User: The target is an ATP-dependent protease from Echinimonadaceae, possibly just one domain of it.

Target sequence: MKQEQEFALFPLTAHVLPGGKLPLRIFEPRYVRMVRDAAAGGRPFCMCMLDVKAKPQTMMNMYPLATEVAIIDFDQLPDGMLGITVQGLRKRRLSRVWVEQDGLKVGETSVVPEWPKQGLSLTQHKIVDQLQRLYQDNESLQDLQLDFHDNDASWLCQRWLELLPMDPNDKQLLIEQPDCTAALAFLEQAIRTTGES

Starting minibinder: MDVEKIFRKFIRFFLDIFERYGMDEERDEVEELIKDDDLTKTRASRYLRELKKAVSKEKDNGFFDIAKIQLDVILFLLERV

Structure prediction before any mutation:
């Protein structure tokens, strides 16, 4: 019995995780086709992190933990480019990748379990407060209109991991864990700033 | 220093991107700043703002809008040290 499903693949140096939102500019014909197919109720697509060090001809030039997304908004950008906003639905693991005639990569995927909801300790509220301020102070982030899950460490860690510019290999190692424990420890270290002696 | 730690930890992400997209001048500047024992919050923040301007002028590869947000995150973290 096969549990795998086929998705078009959109490799990018940024990433979105379940529950997150990401605005994208779509201009390459292969990706315009990908978006059209998904919008018409056809083949869906995943976001995946591009491996910028991969040789140009490498078929698997992305990290294997992808995120299935839905298109939640369209925008016409000034240069005639297609603007879309995607929302992360669930994590999927790539098993096979191939390329179609126009260069669009496609992969077989299987679902990965979501991180369970996890409460926050008192010392972890700084992570929430700083994320909220970052979203309040940045117009582009405000435009995403995220509903904050203030009491869910798993949700909060994923929002931070989407924003932090970190080595994709390190990010992959955190998001492939069965829960947010490792990510939370990383964030406590990375964003602990004031009040230390 | 906390400034040195935050800047070095997060700016390294951009080195591989700079190499992939032929931004050799930006890559070289980051490498020099990472090695600088006298790196201050003011100098790090100034460089990040200049880098953000450079990234804003690039129209290729739709990720540059995301890169601007990522640089704002580093600036945000630096202001808290």
């Amino acid at each position: 019995m096969k549990q795998e499903q086929e998705f078009a693949l959109f490799p990018l140096t940024a990433h979105v995780l379940p529950g997150g939102k990401l605005p994208l500019r779509i201009f390459e014909p292969r990706y315009v086709r990908m978006v059209r197919d998904a919008a018409a109720g056809g083949r869906p697509f995943c976001m995946c992190m591009l491996d910028v060090k991969a040789k140009p001809q490498t078929m698997m030039n992305m990290y294997p933990l992808a995120t299935e997304v839905a298109i939640i908004d369209f925008d016409q950008l000034p240069d005639g480019m297609l603007g879309i906003t995607v929302q992360g639905l669930r994590k999927r693991r790539l098993s096979r990748v191939w390329v179609e005639q126009d260069g669009l990569k496609v992969g077989e995927t299987s679902v990965v379990p979501e991180w369970p909801k996890q409460g926050l300790s008192l010392t972890q509220h700084k992570i929430v407060d700083q994320l909220q301020r970052l979203y309040q102070d940045n117009e582009s982030l405000q435009d995403l209109q995220l509903d904050f899950h203030d009491n869910d460490a798993s949700w909060l860690c994923q929002r931070w991991l989407e924003l932090l510019p970190m080595d994709p290999n390190d990010k992959q190692l955190l998001i492939e864990q069965p829960d947010c424990t490792a990510a939370l420890a990383f964030l406590e270290q990375a964003i602990r700033t004031t009040g230390e002696s | 220093m906390d400034v040195e730690k935050i800047f070095r930890k997060f700016i390294r992400f951009f080195l591989d991107i700079f190499e992939r997209y032929g931004m050799d001048e930006e890559r070289d500047e980051v490498e020099e700043l990472i090695k600088d024992d006298d790196l201050t919050k003011t100098r790090a923040s100034r460089y990040l703002r200049e880098l953000k301007k450079a990234v804003s002028k690039e129209k290729d590869n739709g990720f540059f809008d995301i890169a601007k947000i990522q640089l704002d995150v580093i600036l945000f973290l630096l202001e808290r040290v």

Expert: The structures and binding effects here are all model predictions, so experiments could show something different.

User: Before I order a binder with Ile66Glu and Arg80His, tell me: does the pair hurt binding?

Expert: Yes, predicted binding suffers badly, and no reliable pose emerges. In the starting binder's fourth helix, Ile66 rests against target Ala14 and Leu22, while Arg80 lies near the like-charged target Arg133. Burying a carboxylate in a nonpolar patch is a plausible cause, though neither change is isolated. The starting design stays the incumbent.

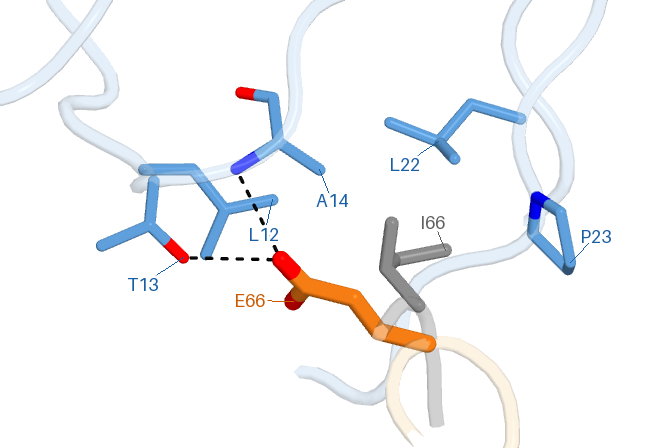
Ile66Glu near target Ala14 and Leu22, with the old side chain gray, the new one orange and target residues blue. The close-ups each come from a single predicted structure, whose polar contacts are dashed; the text follows the consensus of the predictions, so the two can differ.

User: True or false: Lys9Gln with Ile66His makes a weaker binder.

Expert: False, it is predicted to be stronger. His66 keeps isoleucine's packing and adds a hydrogen bond to the backbone of target Pro23. Gln9, in the first helix, only grazes the target, as lysine did. Binder Arg20 gains a hydrogen bond to target Val52's backbone, while binder Lys59 loses its salt bridge to target Asp79. His66 may suit a site offering both nonpolar and polar partners, but credit belongs to the pair. Both enter the new incumbent.

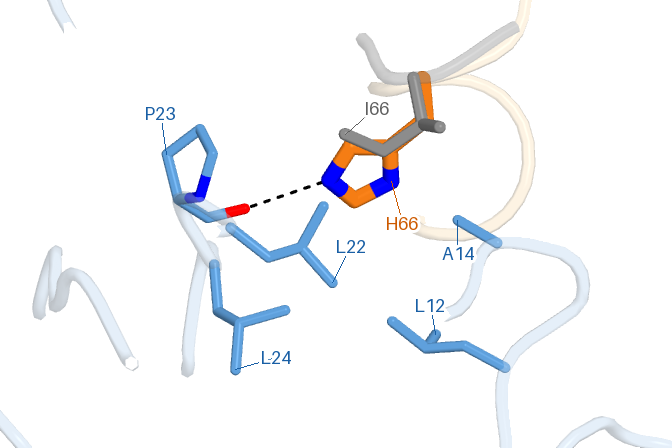
Ile66His beside target Ala14, Leu22 and Pro23.

User: If we make Ile6Leu and Ile17Leu, do we lose affinity?

Expert: Yes, predicted affinity falls sharply. Ile17 sits snugly against target Thr13 and Val52, which leucine only brushes, and Leu6 adds just a glancing touch on target Pro165. Binder Phe10 and Phe13 also lose packing along target residues 164–166. The altered branching may unsettle the first helix, so both changes are dropped.

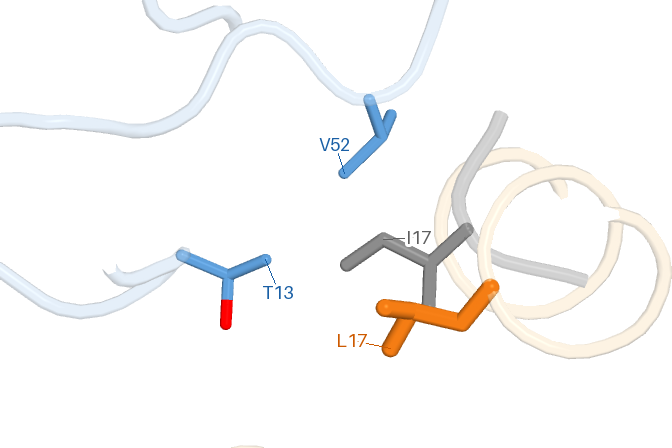
Ile17Leu with target Thr13 and Val52.

User: Before I order Tyr21Phe with Glu26Asp, does binding suffer?

Expert: No, the pair is essentially neutral in the model. Position 21 gives up a faint touch on target Leu50, and position 26, in the second helix, has no lasting contact either way. The incumbent stands.

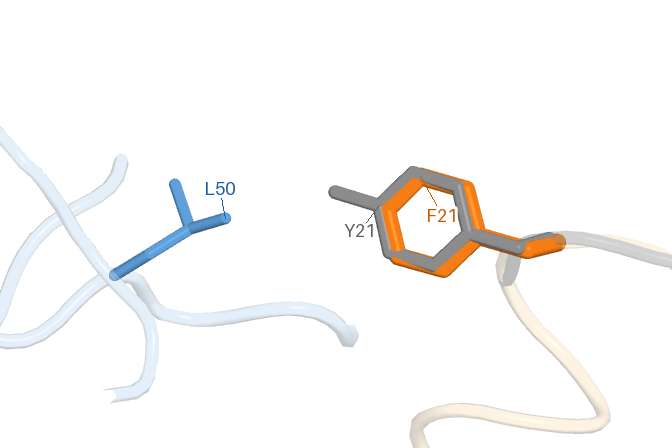
Tyr21Phe near target Leu50.

User: True or false: Arg80Asn weakens binding.

Expert: False; predicted binding barely shifts. Asparagine replaces the like-charge encounter with target Arg133 with a hydrogen bond. That looks favorable but brings no clear gain, so Arg80 stays.

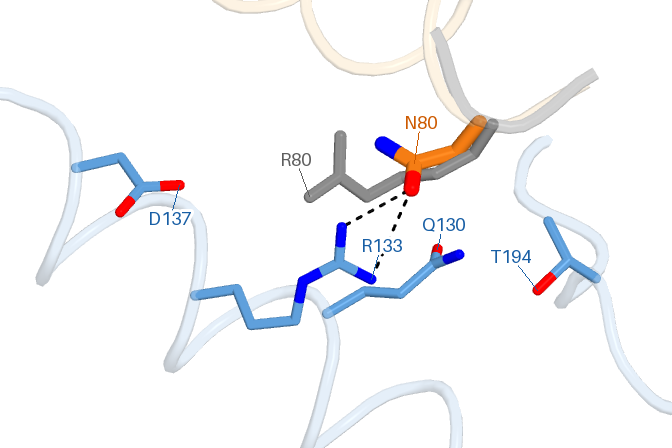
Arg80Asn among target Gln130, Arg133 and Asp137.

User: If we make Phe10His, do we lose affinity?

Expert: Yes, computed affinity falls. Histidine keeps the packing on target Leu164 and Pro165, even hydrogen-bonding to the latter's backbone, but binder His66 loses its hold on target Leu22 and Pro23. A nonpolar ring here may seat the whole binder better. We keep Phe10.

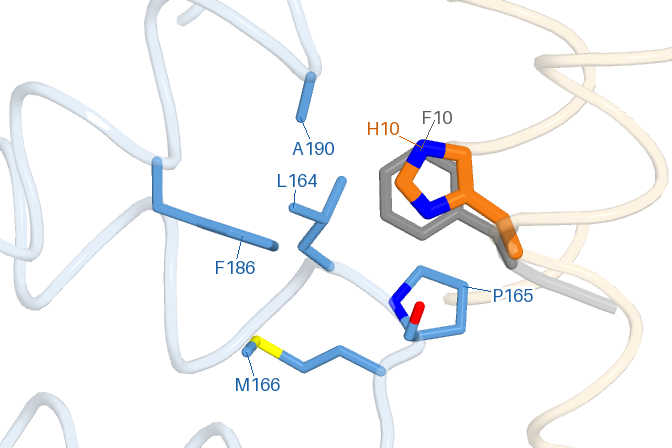
Phe10His against target Leu164, Pro165 and Met166.

User: Would ordering Asp16Asn with Arg80Asn cost us binding?

Expert: Yes, modelled binding suffers. Asn16, in the first helix, still touches target Lys53 but cannot form aspartate's salt bridge. Asn80 again hydrogen-bonds to target Arg133. Since Arg80Asn alone is neutral on this incumbent, the lost charge at 16 is the likely cause. Neither is kept.

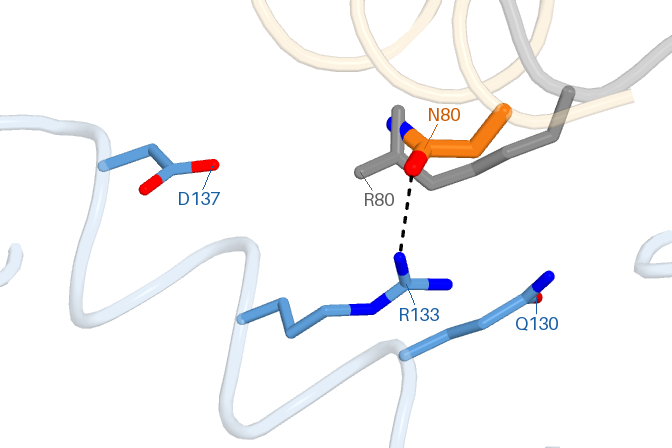
Arg80Asn facing target Gln130, Arg133 and Asp137.

User: True or false: Phe63Val makes a weaker binder.

Expert: False, predicted binding strengthens. Both side chains, early in the fourth helix, lie against target Thr13, but with valine the binder's backbone also hydrogen-bonds to that residue. Binder Phe13 reaches it too, although binder Ile69 leaves target Leu141. The smaller side chain probably allows a closer approach. This variant becomes the incumbent.

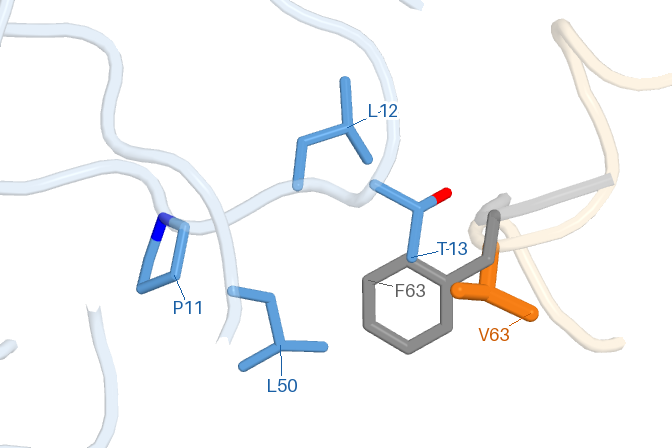
Phe63Val beside target Leu12, Thr13 and Leu50.

User: If we make Arg80His, do we lose affinity?

Expert: No, predicted affinity is kept. In this incumbent, Arg80 hydrogen-bonds to target Gln130 and forms a salt bridge with target Asp137, while still close to target Arg133. Histidine simply rests against Arg133. Lost attraction and relieved repulsion may cancel, and the incumbent stays.

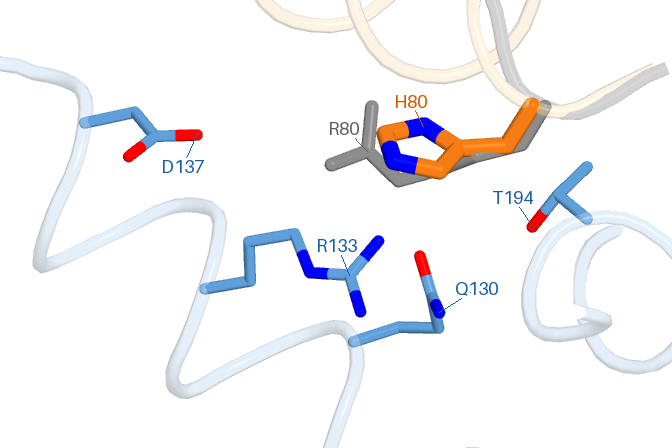
Arg80His with target Gln130, Arg133 and Asp137.

User: Before Arg20Tyr goes on the order sheet, does it hurt binding?

Expert: No, it is predicted to be about neutral. Tyrosine keeps arginine's contact with target Val52 and extends to target Leu50, but binder Ile17 loses Val52, and the binder's loop at 59–60 rearranges around target Arg25. The contacts seem traded without net benefit, so Arg20 remains.

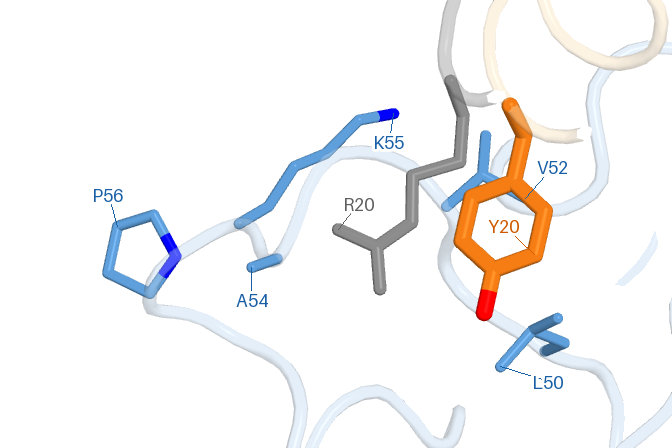
Arg20Tyr beside target Leu50 and Val52.

User: True or false: Val63Tyr with Arg80Asn weakens binding.

Expert: True, it is predicted to become much weaker. Tyr63 touches target Thr13 but lacks the backbone hydrogen bond, and binder His66 loses target Leu22 and Pro23. Asn80 swaps arginine's contacts for a hydrogen bond to target Arg133. Arg80Asn is neutral on the previous incumbent, so bulk at 63 is the stronger suspect, consistent with valine beating phenylalanine. Both are discarded.

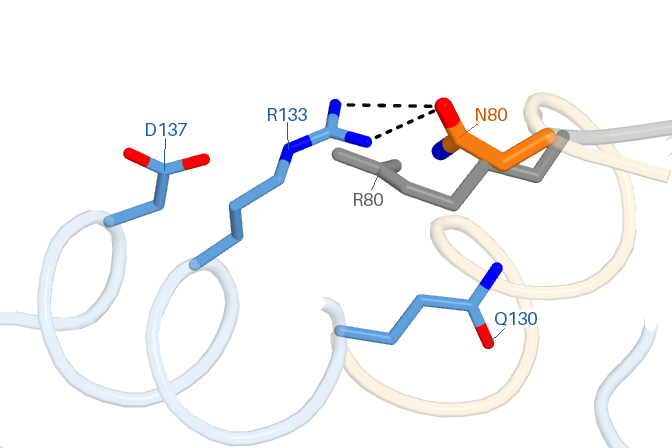
Arg80Asn near target Gln130, Arg133 and Asp137.

User: If we make Asp65Asn, do we lose affinity?

Expert: Yes, predicted affinity drops steeply, and the binder has no dependable pose. Asp65, in the fourth helix, forms a salt bridge with target Arg25. Asparagine is similar in size but uncharged, which suggests the charge anchors the binder. Asp65 stays.

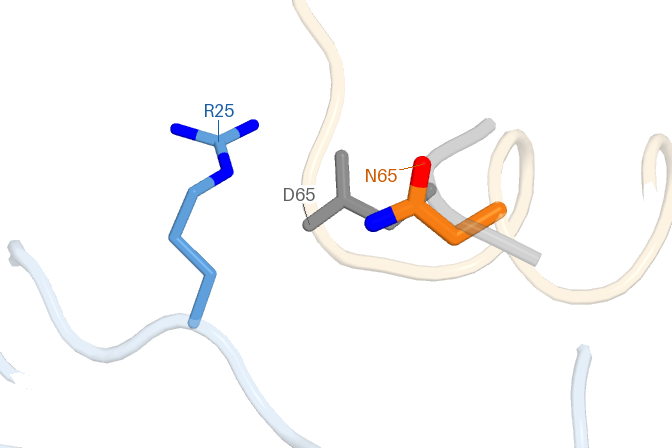
Asp65Asn near target Arg25, with the variant laid onto the earlier design's pose.

User: Before I order Asp2Ala, does it hurt binding?

Expert: No, the computed effect is essentially neutral. Neither side chain at the binder's N-terminal end makes a stable target contact. The incumbent is unchanged.

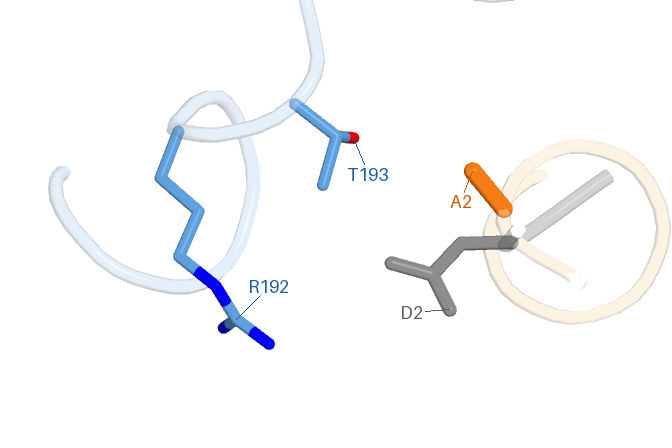
Asp2Ala with target Arg192 and Thr193.

User: True or false: Phe10Asn makes a weaker binder.

Expert: True, it is weaker in the model. Phe10 spans target Leu164, Pro165 and Met166, whereas asparagine reaches only Pro165. A small polar side chain probably covers this nonpolar stretch poorly, so the change is dropped.

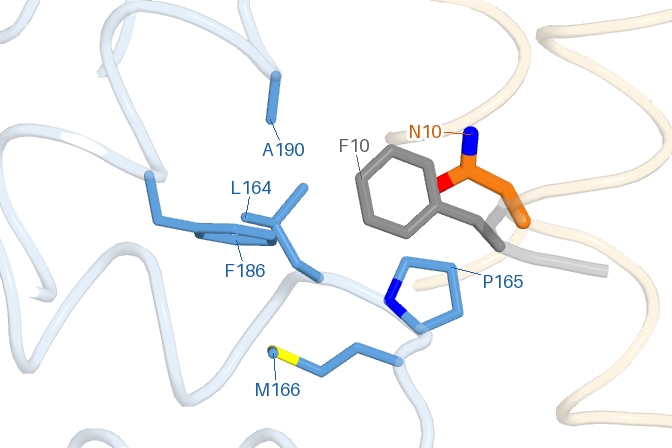
Phe10Asn against target Leu164, Pro165 and Met166.

User: If we make Phe10His on the current incumbent, do we lose affinity?

Expert: Yes, predicted affinity falls heavily. Histidine now holds only target Pro165, the binder shifts, and binder Phe13 comes off target Pro165 and Met166. Histidine thus fares poorly in both backgrounds, suggesting that a ring is not enough if it is polar. Phe10 stays.

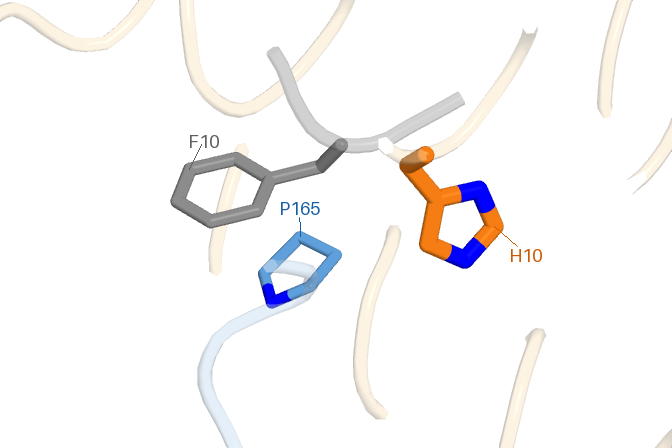
Phe10His near target Pro165, with the old binder laid onto the new pose.

User: Would ordering Asp72Gln with Phe76Tyr hurt binding?

Expert: Yes, predicted binding suffers greatly. In the fourth helix, Gln72 keeps aspartate's hydrogen bond to target Asn138, but Tyr76 loses phenylalanine's packing on target Gln130 and Arg133, retaining only Leu134. The binder moves, and its first helix loses contact with target Leu164 and Val52. Either the added hydroxyl or the longer, uncharged glutamine could be responsible. Neither is kept.

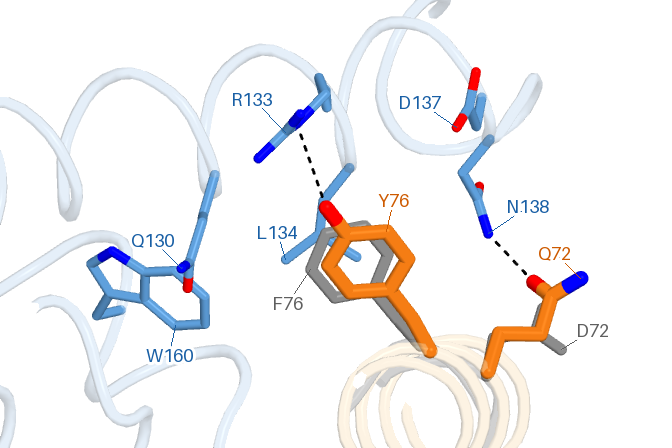
Phe76Tyr and Asp72Gln with target Gln130, Arg133, Leu134 and Asn138.

User: True or false: Glu29Lys with Gly62Ile weakens binding.

Expert: False; modelled binding hardly moves. Position 29 stays clear of the target. Where Gly62 only skims the surface, isoleucine nestles against target Leu12, Leu24 and Arg25, but binder Val63 loses its backbone hydrogen bond to target Thr13. These effects may offset each other, and the incumbent stands.

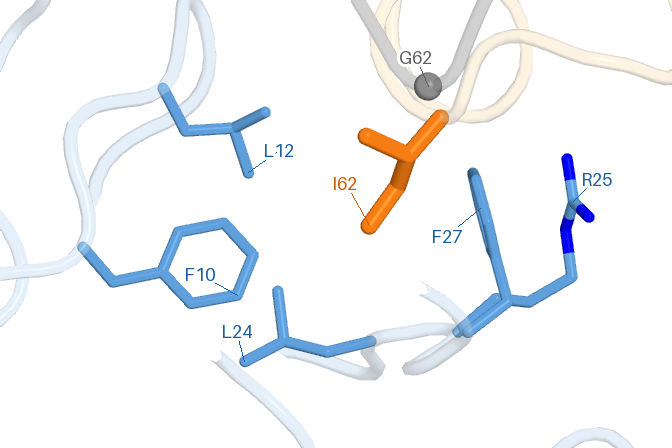
Gly62Ile among target Leu12, Leu24 and Arg25.

User: Which design is best overall?

Expert: The incumbent carrying Lys9Gln, Ile66His and Phe63Val. It has a confidently modelled interface and is predicted to bind far better than the start.

Final sequence: MDVEKIFRQFIRFFLDIFERYGMDEERDEVEELIKDDDLTKTRASRYLRELKKAVSKEKDNGVFDHAKIQLDVILFLLERV

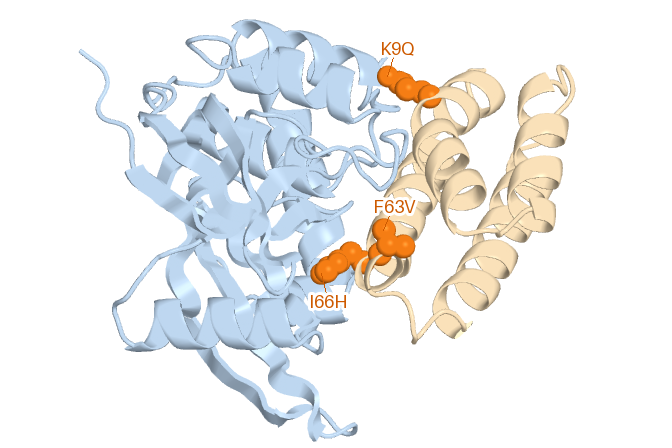
The final complex, with the target pale blue, the binder pale orange and side chains that differ from the start as orange spheres.

User: What does this target want from a binder?

Expert: The predictions favor nonpolar packing supported by well-placed acids. On the binder's first helix, Phe10 and Phe13 cover the target's 164–166 loop, Ile17 fits target Thr13 and Val52, and Asp16 pairs with target Lys53.

On the fourth helix, they favor a compact Val63 against target Thr13, negative charge at 65 for target Arg25, and His66, which combines packing with a hydrogen bond to target Pro23's backbone. Binder Asp72 bonds to target Asn138, while binder Val73 and Phe76 pack around target Leu134, though none of these is varied alone.

Binder positions 2, 20 and 80 tolerate the replacements tried. The predictions argue against polar residues at 10, aromatic bulk at 63 and neutralizing Asp65 or, probably, Asp16. Glu66, Leu17 and Tyr76 also deserve caution, although each appears only alongside another change.